# A helical minibinder against a MORN repeat protein

The starting design was a 74-residue helical minibinder that laid its second and third helices across the strands and adjoining loops of its target, a MORN repeat variant from Bergeyella zoohelcum.

Target sequence: MIPAVDKKFEKFDVEDFYNNIKNDFYVKKLNNKIIIAFLHNSEYIITEYDSEFFFKIDKAFHSNGYLKLKYLSFNNGSPIGKIYFFDESGKLIKEEDTDIGYDFGPMEVLRYCKKNGISLPKGYQEYGFHTRVLKLEREGKKVWKIFYPIKSDLMKEIVLDGKTGKELEIKFKPIKNS

Starting design: MSEIKKKMAKFSKGIMKKYPEYGTLAEIAEFYAENVEDMSDTDAYFNYNPLYFEAVMVVGAKNTKELIKEVEAQ

Predicted starting complex, target first:
């Protein structure tokens, strides 16, 4: 299941944020969901995790509390699908499709990980070595890079062709001072 | 390299240099430092936030903000 992200305008509850911020972070827990927010460069940065999903919702709000942008991403990784951008008046001004050139898309990456016993994070994960999934472009070629622990002292990197999902590179990387 | 990628590279490399004793954080930072050139500006922008959050959890907000100030002054 994928969380819903639509192109509707939103307002951030700035009063609630300042009333509940601790140690520079706002954290709110609701059933399966954890919302983590903080202020960075006069913008409110919000991440919404859900314990049932491999994807999180990322949002940024203008200083006036009006939505600036929102999108889905892997819980530990790159954006997927479309990013929706809004101006300071609440008007939708741009959509960016982050999956262009990835015929082997996010759902194919999910299936690849499941088939190969690669543990993808569901919901919020505390500090530690967790699977990371990145979109990269190397000399015009779009790829996925998956970085994950296979032992307490060993990480594995896999590079997949963004169009076909073919394994292009596999590397093993010792964990130094864990 | 774009402005956001430069910030990401400086921050991740700064973590590795200043806090090598925090092995898990240093390895996460190394991963981003190694890949930032090949990331889109969008990815660099949004992956900065999780790295920042993890740095704050490990070395604290004061130290993280000081590190960012130091590396961006280079």
């Amino acid at each position: 299941m994928i969380p819903a992200v639509d192109k509707k305008f939103e307002k951030f509850d700035v009063e609630d944020f300042y009333n509940n911020i601790k140690n520079d972070f706002y954290v709110k827990k609701l059933n399966n969901k954890i919302i983590i927010a903080f202020l960075h460069n006069s913008e409110y940065i919000i991440t919404e995790y859900d314990s049932e999903f491999f994807f999180k919702i990322d949002k940024a709000f203008h200083s006036n509390g009006y939505l600036k942008l929102k999108y889905l991403s892997f819980n530990n990784g790159s954006p997927i699908g479309k990013i929706y951008f809004f101006d300071e008046s609440g008007k939708l001004i741009k959509e960016e499709d982050t999956d262009i050139g990835y015929d082997f898309g996010p759902m194919e990456v999910l299936r690849y990980c499941k088939k190969n016993g690669i543990s993808l994070p569901k919901g919020y994960q505390e500090y530690g070595f967790h699977t990371r999934v990145l979109k990269l472009e190397r000399e015009g070629k779009k790829v996925w890079k998956i970085f994950y622990p296979i032992k307490s002292d060993l990480m594995k990197e896999i590079v997949l062709d963004g169009k076909t999902g073919k394994e292009l590179e596999i590397k093993f990387k010792p964990i130094k001072n864990s | 390299m774009s402005e956001i990628k430069k910030k990401m590279a400086k921050f991740s490399k700064g973590i590795m240099k200043k806090y090598p004793e925090y092995g898990t954080l240093a390895e996460i930072a190394e991963f981003y430092a190694e890949n930032v050139e090949d990331m889109s500006d969008t990815d660099a922008y949004f992956n900065y936030n999780p790295l920042y959050f993890e740095a704050v959890m490990v070395v604290g907000a004061k130290n993280t903000k000081e590190l960012i100030k130091e590396v961006e002054a280079q």

All structures and outcomes here were computed, and none was measured in an experiment.

Helix 2 ran from the target's Tyr127 loop, past a strand surface covered by the binder's Phe31, to a backbone hydrogen bond with target Glu137. Helix 3 set aromatic rings against target Phe25, Phe38 and Tyr71. Each step below was made on the running best and ranked against it.

## The aromatic patches and the strand edge

Step 1 changed Leu25 to Gln, Asn47 to Ser and Phe53 to Gln in the binder, and predicted binding was reduced. Gln25 kept the backbone hydrogen bond to target Tyr127 but lost leucine's packing against it. Phe53 had rested against target Phe25, Ile36 and Tyr124, of which Gln53 reached only Phe25. Position 47 had little contact either way. Lost hydrophobic packing may explain the result, though no single change could be blamed.

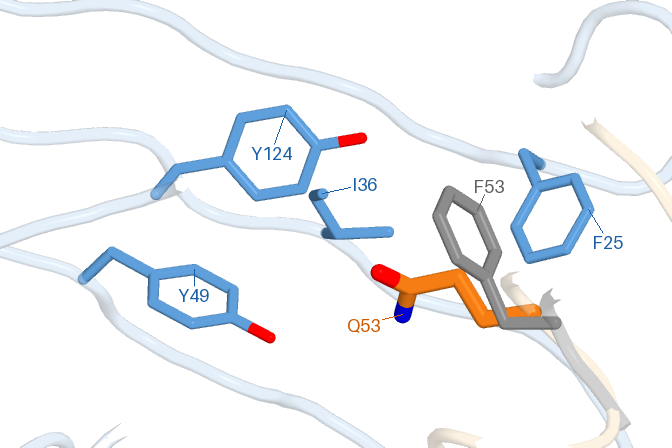
Phe53 to Gln, with the old side chain gray, the new one orange, and target Phe25, Ile36, Tyr49 and Tyr124 blue. Throughout, dashed lines are the polar contacts of just the one model drawn; some don't hold up in repeat predictions, and the text doesn't count them.

In step 2, Tyr32 to Ser and Asp38 to Asn left predicted binding unchanged. Tyr32 had only grazed target Arg132 and Leu134, so serine gave up little. Asn38 still lay against target Leu136 and Arg138 and kept the backbone bond to Glu137, which needs no side-chain charge.

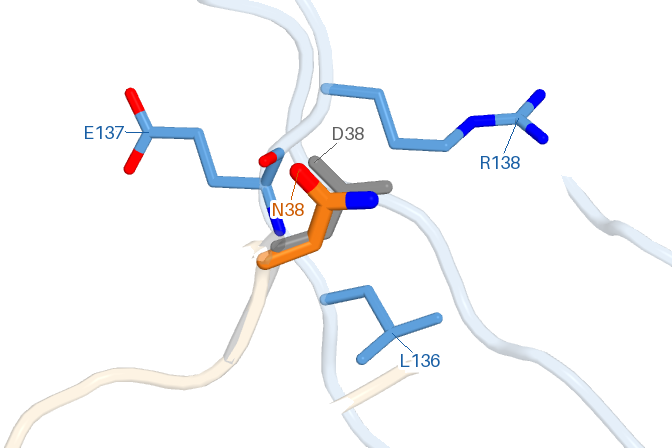
Asp38 to Asn beside target Leu136, Glu137 and Arg138.

## Helix 2 and the target's loops

Step 3 combined Leu25 to Gln with Glu27 to Trp, and the variant underperformed in silico. Gln25 lost both packing and backbone bonding to target Tyr127. Trp27 stayed against target Phe129 but lacked glutamate's hydrogen bond to the target's Lys176 backbone. Gln25 was shared with step 1, which cast suspicion on it without isolating it.

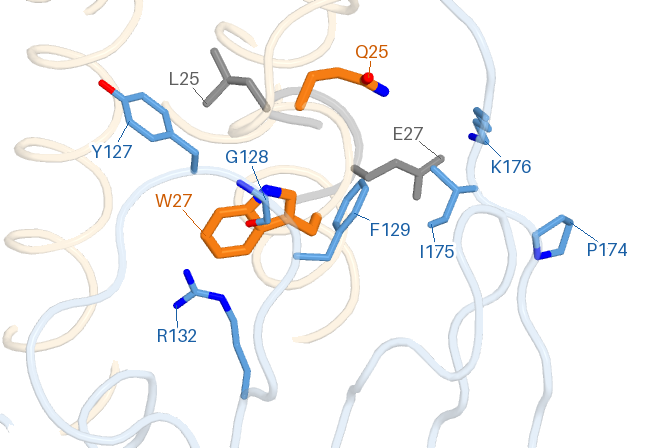
Glu27 to Trp and Leu25 to Gln near target Tyr127, Phe129 and Lys176.

Glu27 to Asp and Asp43 to Asn, in step 4, had a neutral predicted effect. The shorter Asp27 preserved glutamate's contacts and also lay against target Ile175 and Lys176. Asn43 retained the hydrogen bond to target Ser78 and added one to the target's Lys135 backbone. These extra contacts brought no evident benefit.

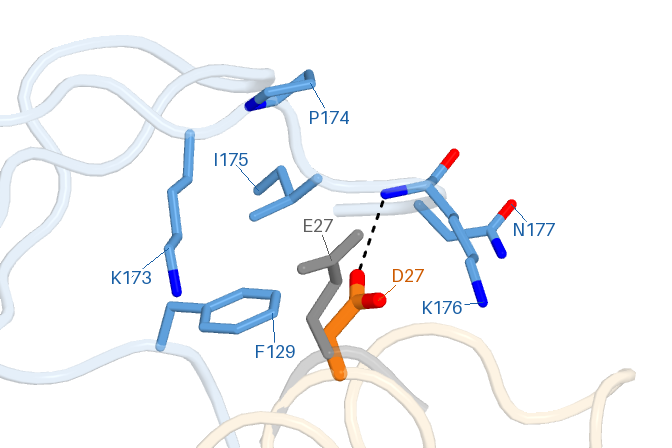
Glu27 to Asp among target Phe129, Ile175 and Lys176.

Step 5 changed Glu27 to Leu, Ile28 to Gln and Glu30 to Tyr, with predicted binding unchanged. Leu27 traded the bond to target Lys176 for contact with Ile175, and position 28 shifted from target Arg132 to Phe129. Tyr30 gave up salt bridges to target Lys173 and Lys176, and the binder's Leu25 lost its backbone bond. New packing by the binder's Phe31 may have compensated, or those polar links may have mattered little.

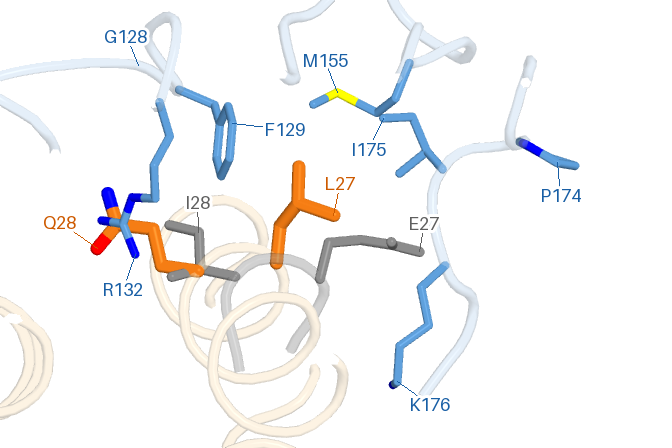
Glu27 to Leu and Ile28 to Gln near target Phe129, Arg132 and Ile175.

## The face of the strands

Predicted binding was also unchanged in step 6, with Phe31 to His and Asn49 to Ser. Phe31 had covered target Arg132, Leu134, Lys145 and Phe147. The more polar histidine kept only Arg132 and Phe147, but hydrogen-bonded to the arginine. Ser49 still touched target Phe38 while falling short of Ile45.

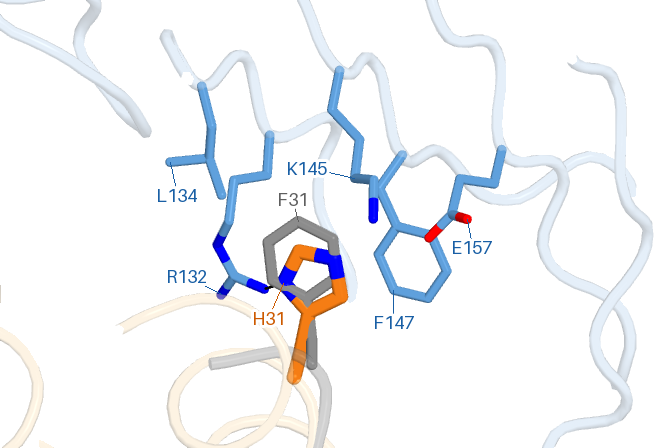
Phe31 to His against target Arg132, Leu134, Lys145 and Phe147.

Step 7 brought Thr24 to Ile, Phe31 to Leu and Asp38 to Gly, and the variant matched the running best in silico. Like threonine, Ile24 lay along target Tyr127, Gly128 and Phe129. Leu31 retained the ring's partners except target Lys145. Gly38 lost its packing but kept the backbone bond to target Glu137, suggesting that a side chain was dispensable there.

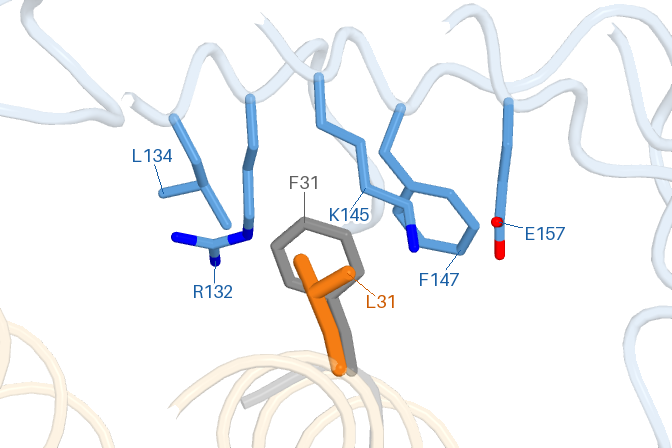
Phe31 to Leu against target Arg132, Leu134 and Phe147.

## Around the target's Phe25 and Tyr127

In step 8, Leu25 to Trp and Phe53 to Lys made no appreciable difference to predicted binding. Trp25 leaned on target Tyr127 without the backbone bond. Lys53 left target Ile36 and Tyr124 but lay against Phe25 and Phe38, plausibly using the hydrocarbon part of its long side chain.

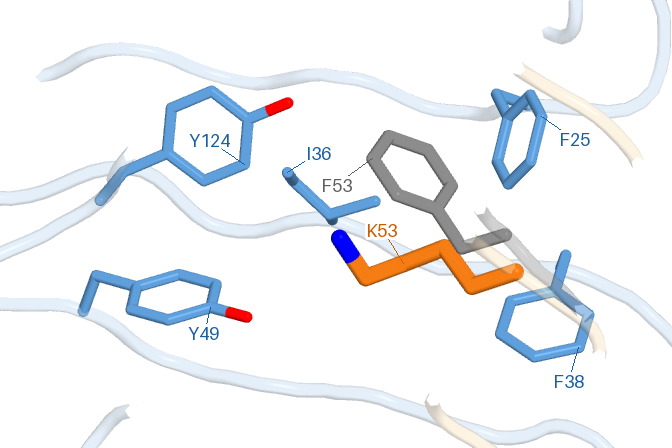
Phe53 to Lys among target Phe25, Ile36, Phe38 and Tyr124.

Step 9 changed Thr24 to Val, Thr42 to Ser and Phe53 to Gly, and the predicted effect was neutral. Val24 held the same loop contacts, and Ser42 preserved the hydrogen bond to target Glu96. Gly53 surrendered nearly all the ring's packing, so the loss of Phe53 seemed a less likely cause of the decline in step 1.

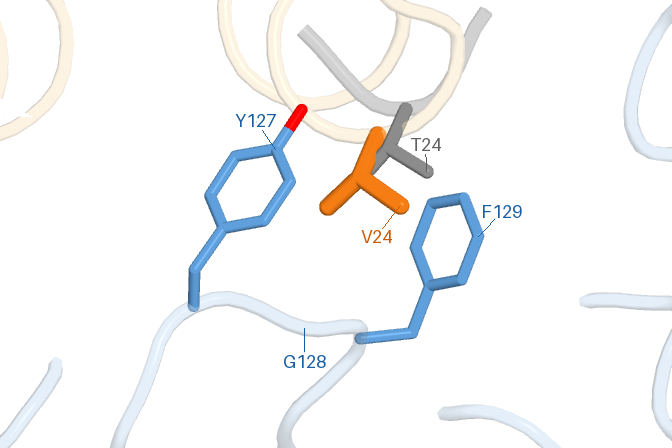
Thr24 to Val along target Tyr127, Gly128 and Phe129.

## The target's tail and the surroundings of Arg132

Step 10, Gly23 to Tyr with Pro50 to Lys, improved predicted binding and replaced the starting design as the running best. Glycine had scarcely reached the target, whereas Tyr23 rested on Lys176 and Ser178 in its C-terminal tail. Pro50 had made no stable contact, and Lys50 sat near target Arg132, an unpromising pairing of like charges. However, glycine and proline both tend to destabilize helices. Better helix formation, the tail contact or both could therefore explain the gain.

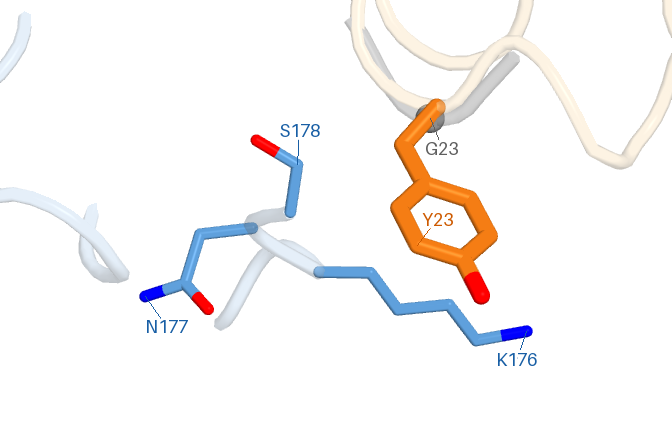
Gly23 to Tyr beside target Lys176, Asn177 and Ser178.

Tyr23 to Trp and Ile28 to Asp followed in step 11, leaving predicted binding unchanged. The larger ring added contact with target Asn177. Asp28 replaced packing against target Arg132 with a salt bridge, but the binder's Glu54 lost its own bridge to that arginine, so one ion pair may simply have displaced another.

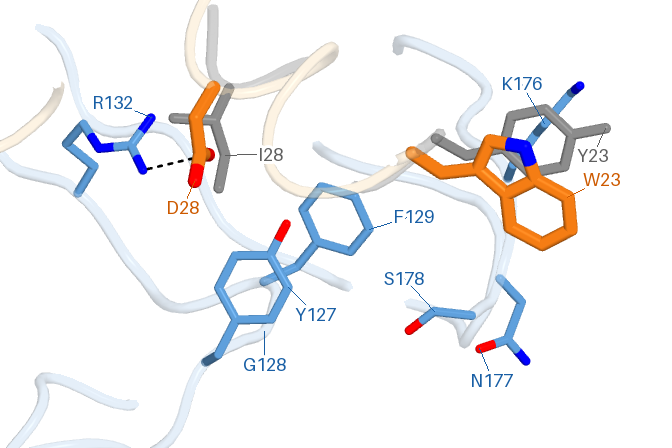
Tyr23 to Trp and Ile28 to Asp near target Arg132, Lys176, Asn177 and Ser178.

## Helix 3 beside the target's Tyr71

Step 12 changed Tyr23 to Glu, Glu27 to Asn and Phe46 to Tyr. The predicted effect was positive, and all three were carried forward. Glu23 lay along the tail and added hydrogen bonds to target Ser178. Asn27 exchanged a salt bridge with target Lys173 for a bond to the Lys176 backbone. Position 46 stayed on target Tyr71 while shifting from Asp58 to Pro79. Better hydrogen bonding to the tail was a plausible cause, but could not be separated from the effect of Tyr46.

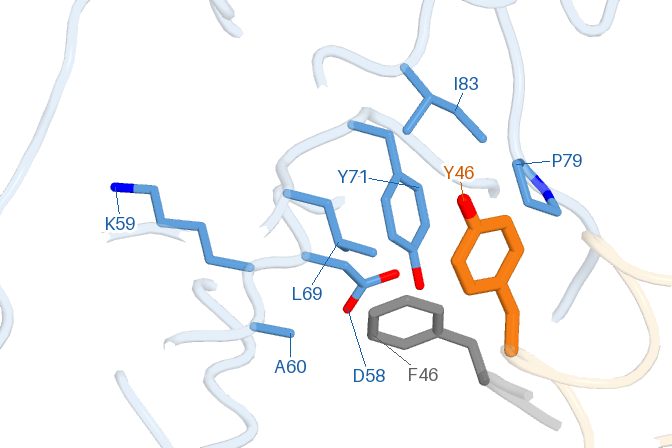
Phe46 to Tyr among target Asp58, Tyr71 and Pro79.

With Glu23 to Asn, Tyr46 to Val and Glu54 to Asp, step 13 performed on a par with the running best in silico. Val46 still reached target Tyr71 and Pro79, and Asp54 kept the salt bridge to target Arg132. Asn23 lost the hydrogen bonds to target Ser178, which argued against their being essential.

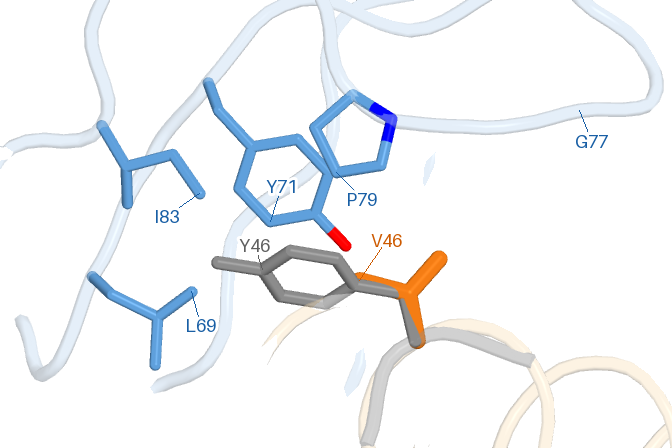
Tyr46 to Val beside target Tyr71 and Pro79.

## Helix 4 and the flanking loops

Step 14 paired Leu25 to Lys with Ala61 to Ile, and predicted binding was sharply reduced. Lys25 lost the backbone bond to target Tyr127, while the binder's Thr24 came away from target Tyr127 and Gly128. Ile61 touched target Asp24 as alanine had. The loosened loop contacts again implicated a polar residue at position 25, although added bulk at 61 could have contributed.

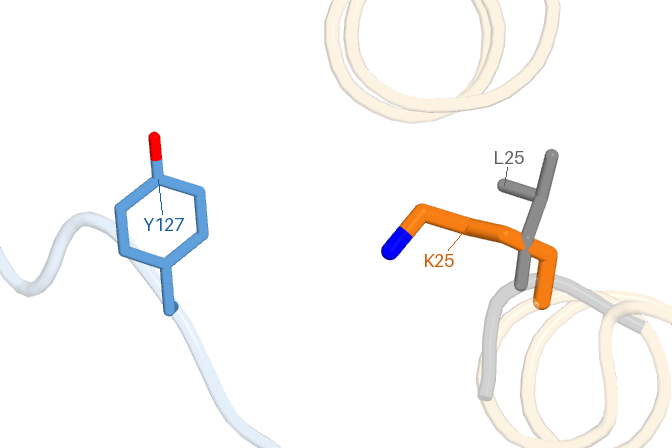
Leu25 to Lys beside target Tyr127.

In step 15, Tyr46 to His and Lys65 to Met gave a variant that outperformed the running best in silico and took its place. His46 kept the packing against target Tyr71 and Pro79, adding hydrogen bonds to Tyr71 and the target's Gly77 backbone. Lys65 had only brushed target Asp24, and Met65 made no lasting contact, but the binder's Val56 and Ala61 gained interactions with that aspartate. A compact ring able to pack and hydrogen-bond may have suited position 46, though either change could have supplied the gain.

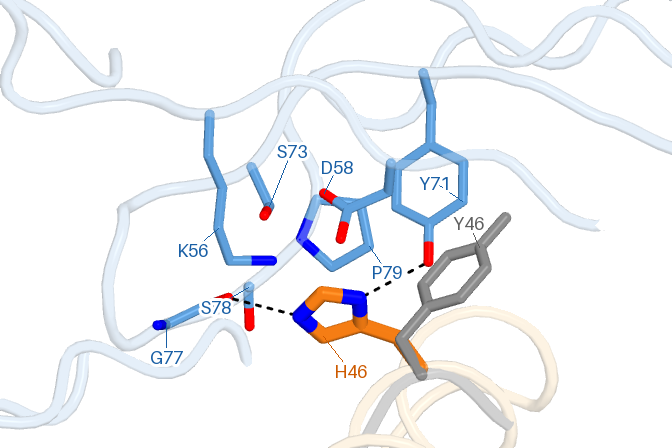
Tyr46 to His among target Tyr71, Gly77 and Pro79.

## The flank of helix 3 and the tail contacts

Step 16 changed Asn49 to Ile and Met57 to Glu without shifting predicted binding. Ile49 replaced a hydrogen bond to target His40 with nonpolar contact and remained against Ile45. Glu57 stayed on target Phe25, left Tyr127 and bonded to Tyr124. These exchanges may have roughly balanced.

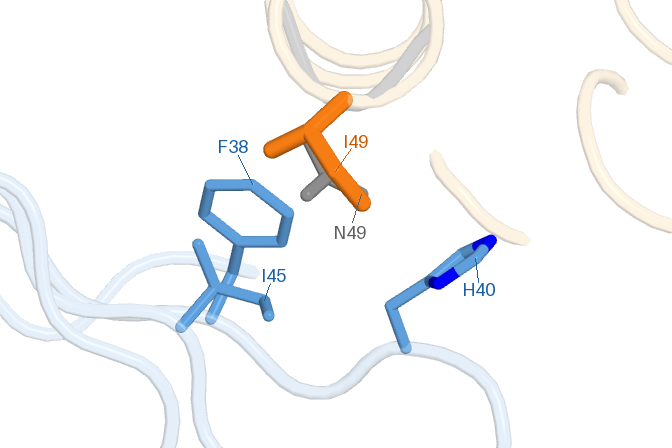
Asn49 to Ile beside target Phe38, His40 and Ile45.

For Glu23 to Lys, Asn27 to Phe and Asn49 to Leu, in step 17, the predicted effect was neutral. Lys23 touched only Asn177 of the target's tail. Phe27 lost the bond to target Lys176 but extended to Phe147 and Met155, perhaps offsetting polar losses with hydrophobic burial. Leu49 behaved much as isoleucine had.

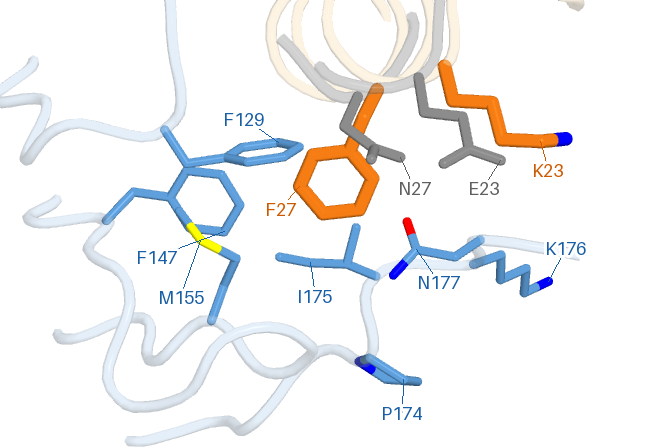
Asn27 to Phe and Glu23 to Lys near target Phe129, Phe147, Met155 and Asn177.

Step 18 changed Glu23 to Tyr, Lys50 to Phe and Met57 to Gln, and predicted binding was unchanged. Tyr23 covered the tail without glutamate's hydrogen bonds, and Gln57 kept target Phe25 but lost Tyr127. Phe50 settled against target Asn76, which lysine had only skimmed. Lysine itself therefore seemed unnecessary at position 50.

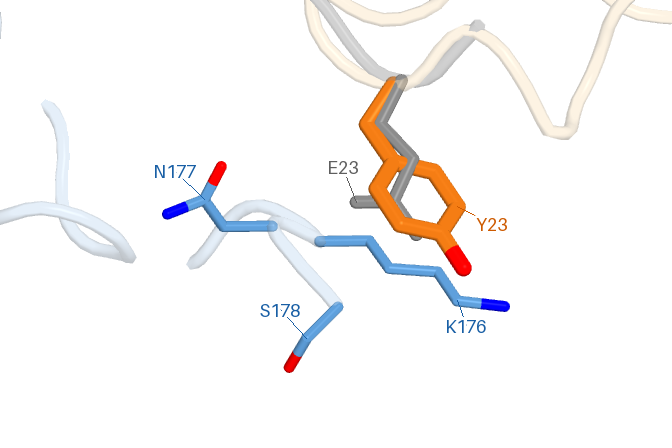
Glu23 to Tyr beside target Lys176, Asn177 and Ser178.

## The interface as a whole

The overall best came from step 15. Relative to the start, it carried Gly23 to Glu, Glu27 to Asn, Phe46 to His, Pro50 to Lys and Lys65 to Met. Its predicted binding was greatly improved, and its interface was modelled with confidence.

Final design: MSEIKKKMAKFSKGIMKKYPEYETLANIAEFYAENVEDMSDTDAYHNYNKLYFEAVMVVGAKNTMELIKEVEAQ

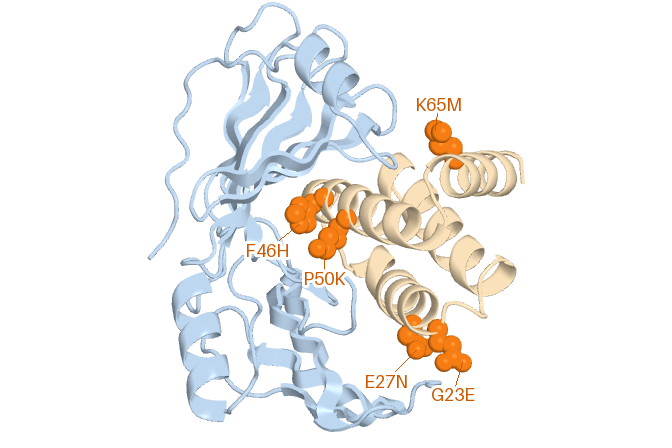
The final complex, with the target pale blue, the binder pale orange and side chains that differ from the start as orange spheres.

The predictions favored a binder whose positions 24 and 25 stayed close to the target's Tyr127 loop, with a hydrophobic side chain such as leucine or tryptophan at 25. Along helix 2, they accepted a ring or leucine at 31 over the strands, while position 38 appeared to need only its backbone. At the target's tail, the best design used hydrogen-bonding residues at 23 and 27, although varied side chains long enough to make contact served comparably.

On helix 3, the favored combination included histidine at 46, against target Tyr71, and a residue other than proline at 50. Positions 49, 53 and 57 covered a largely hydrophobic surface but tolerated both polar and nonpolar residues. Because changes always came in groups, these preferences remained inferences. The clearest thing to avoid was glutamine or lysine at binder position 25, one of which appeared in every variant with reduced predicted binding.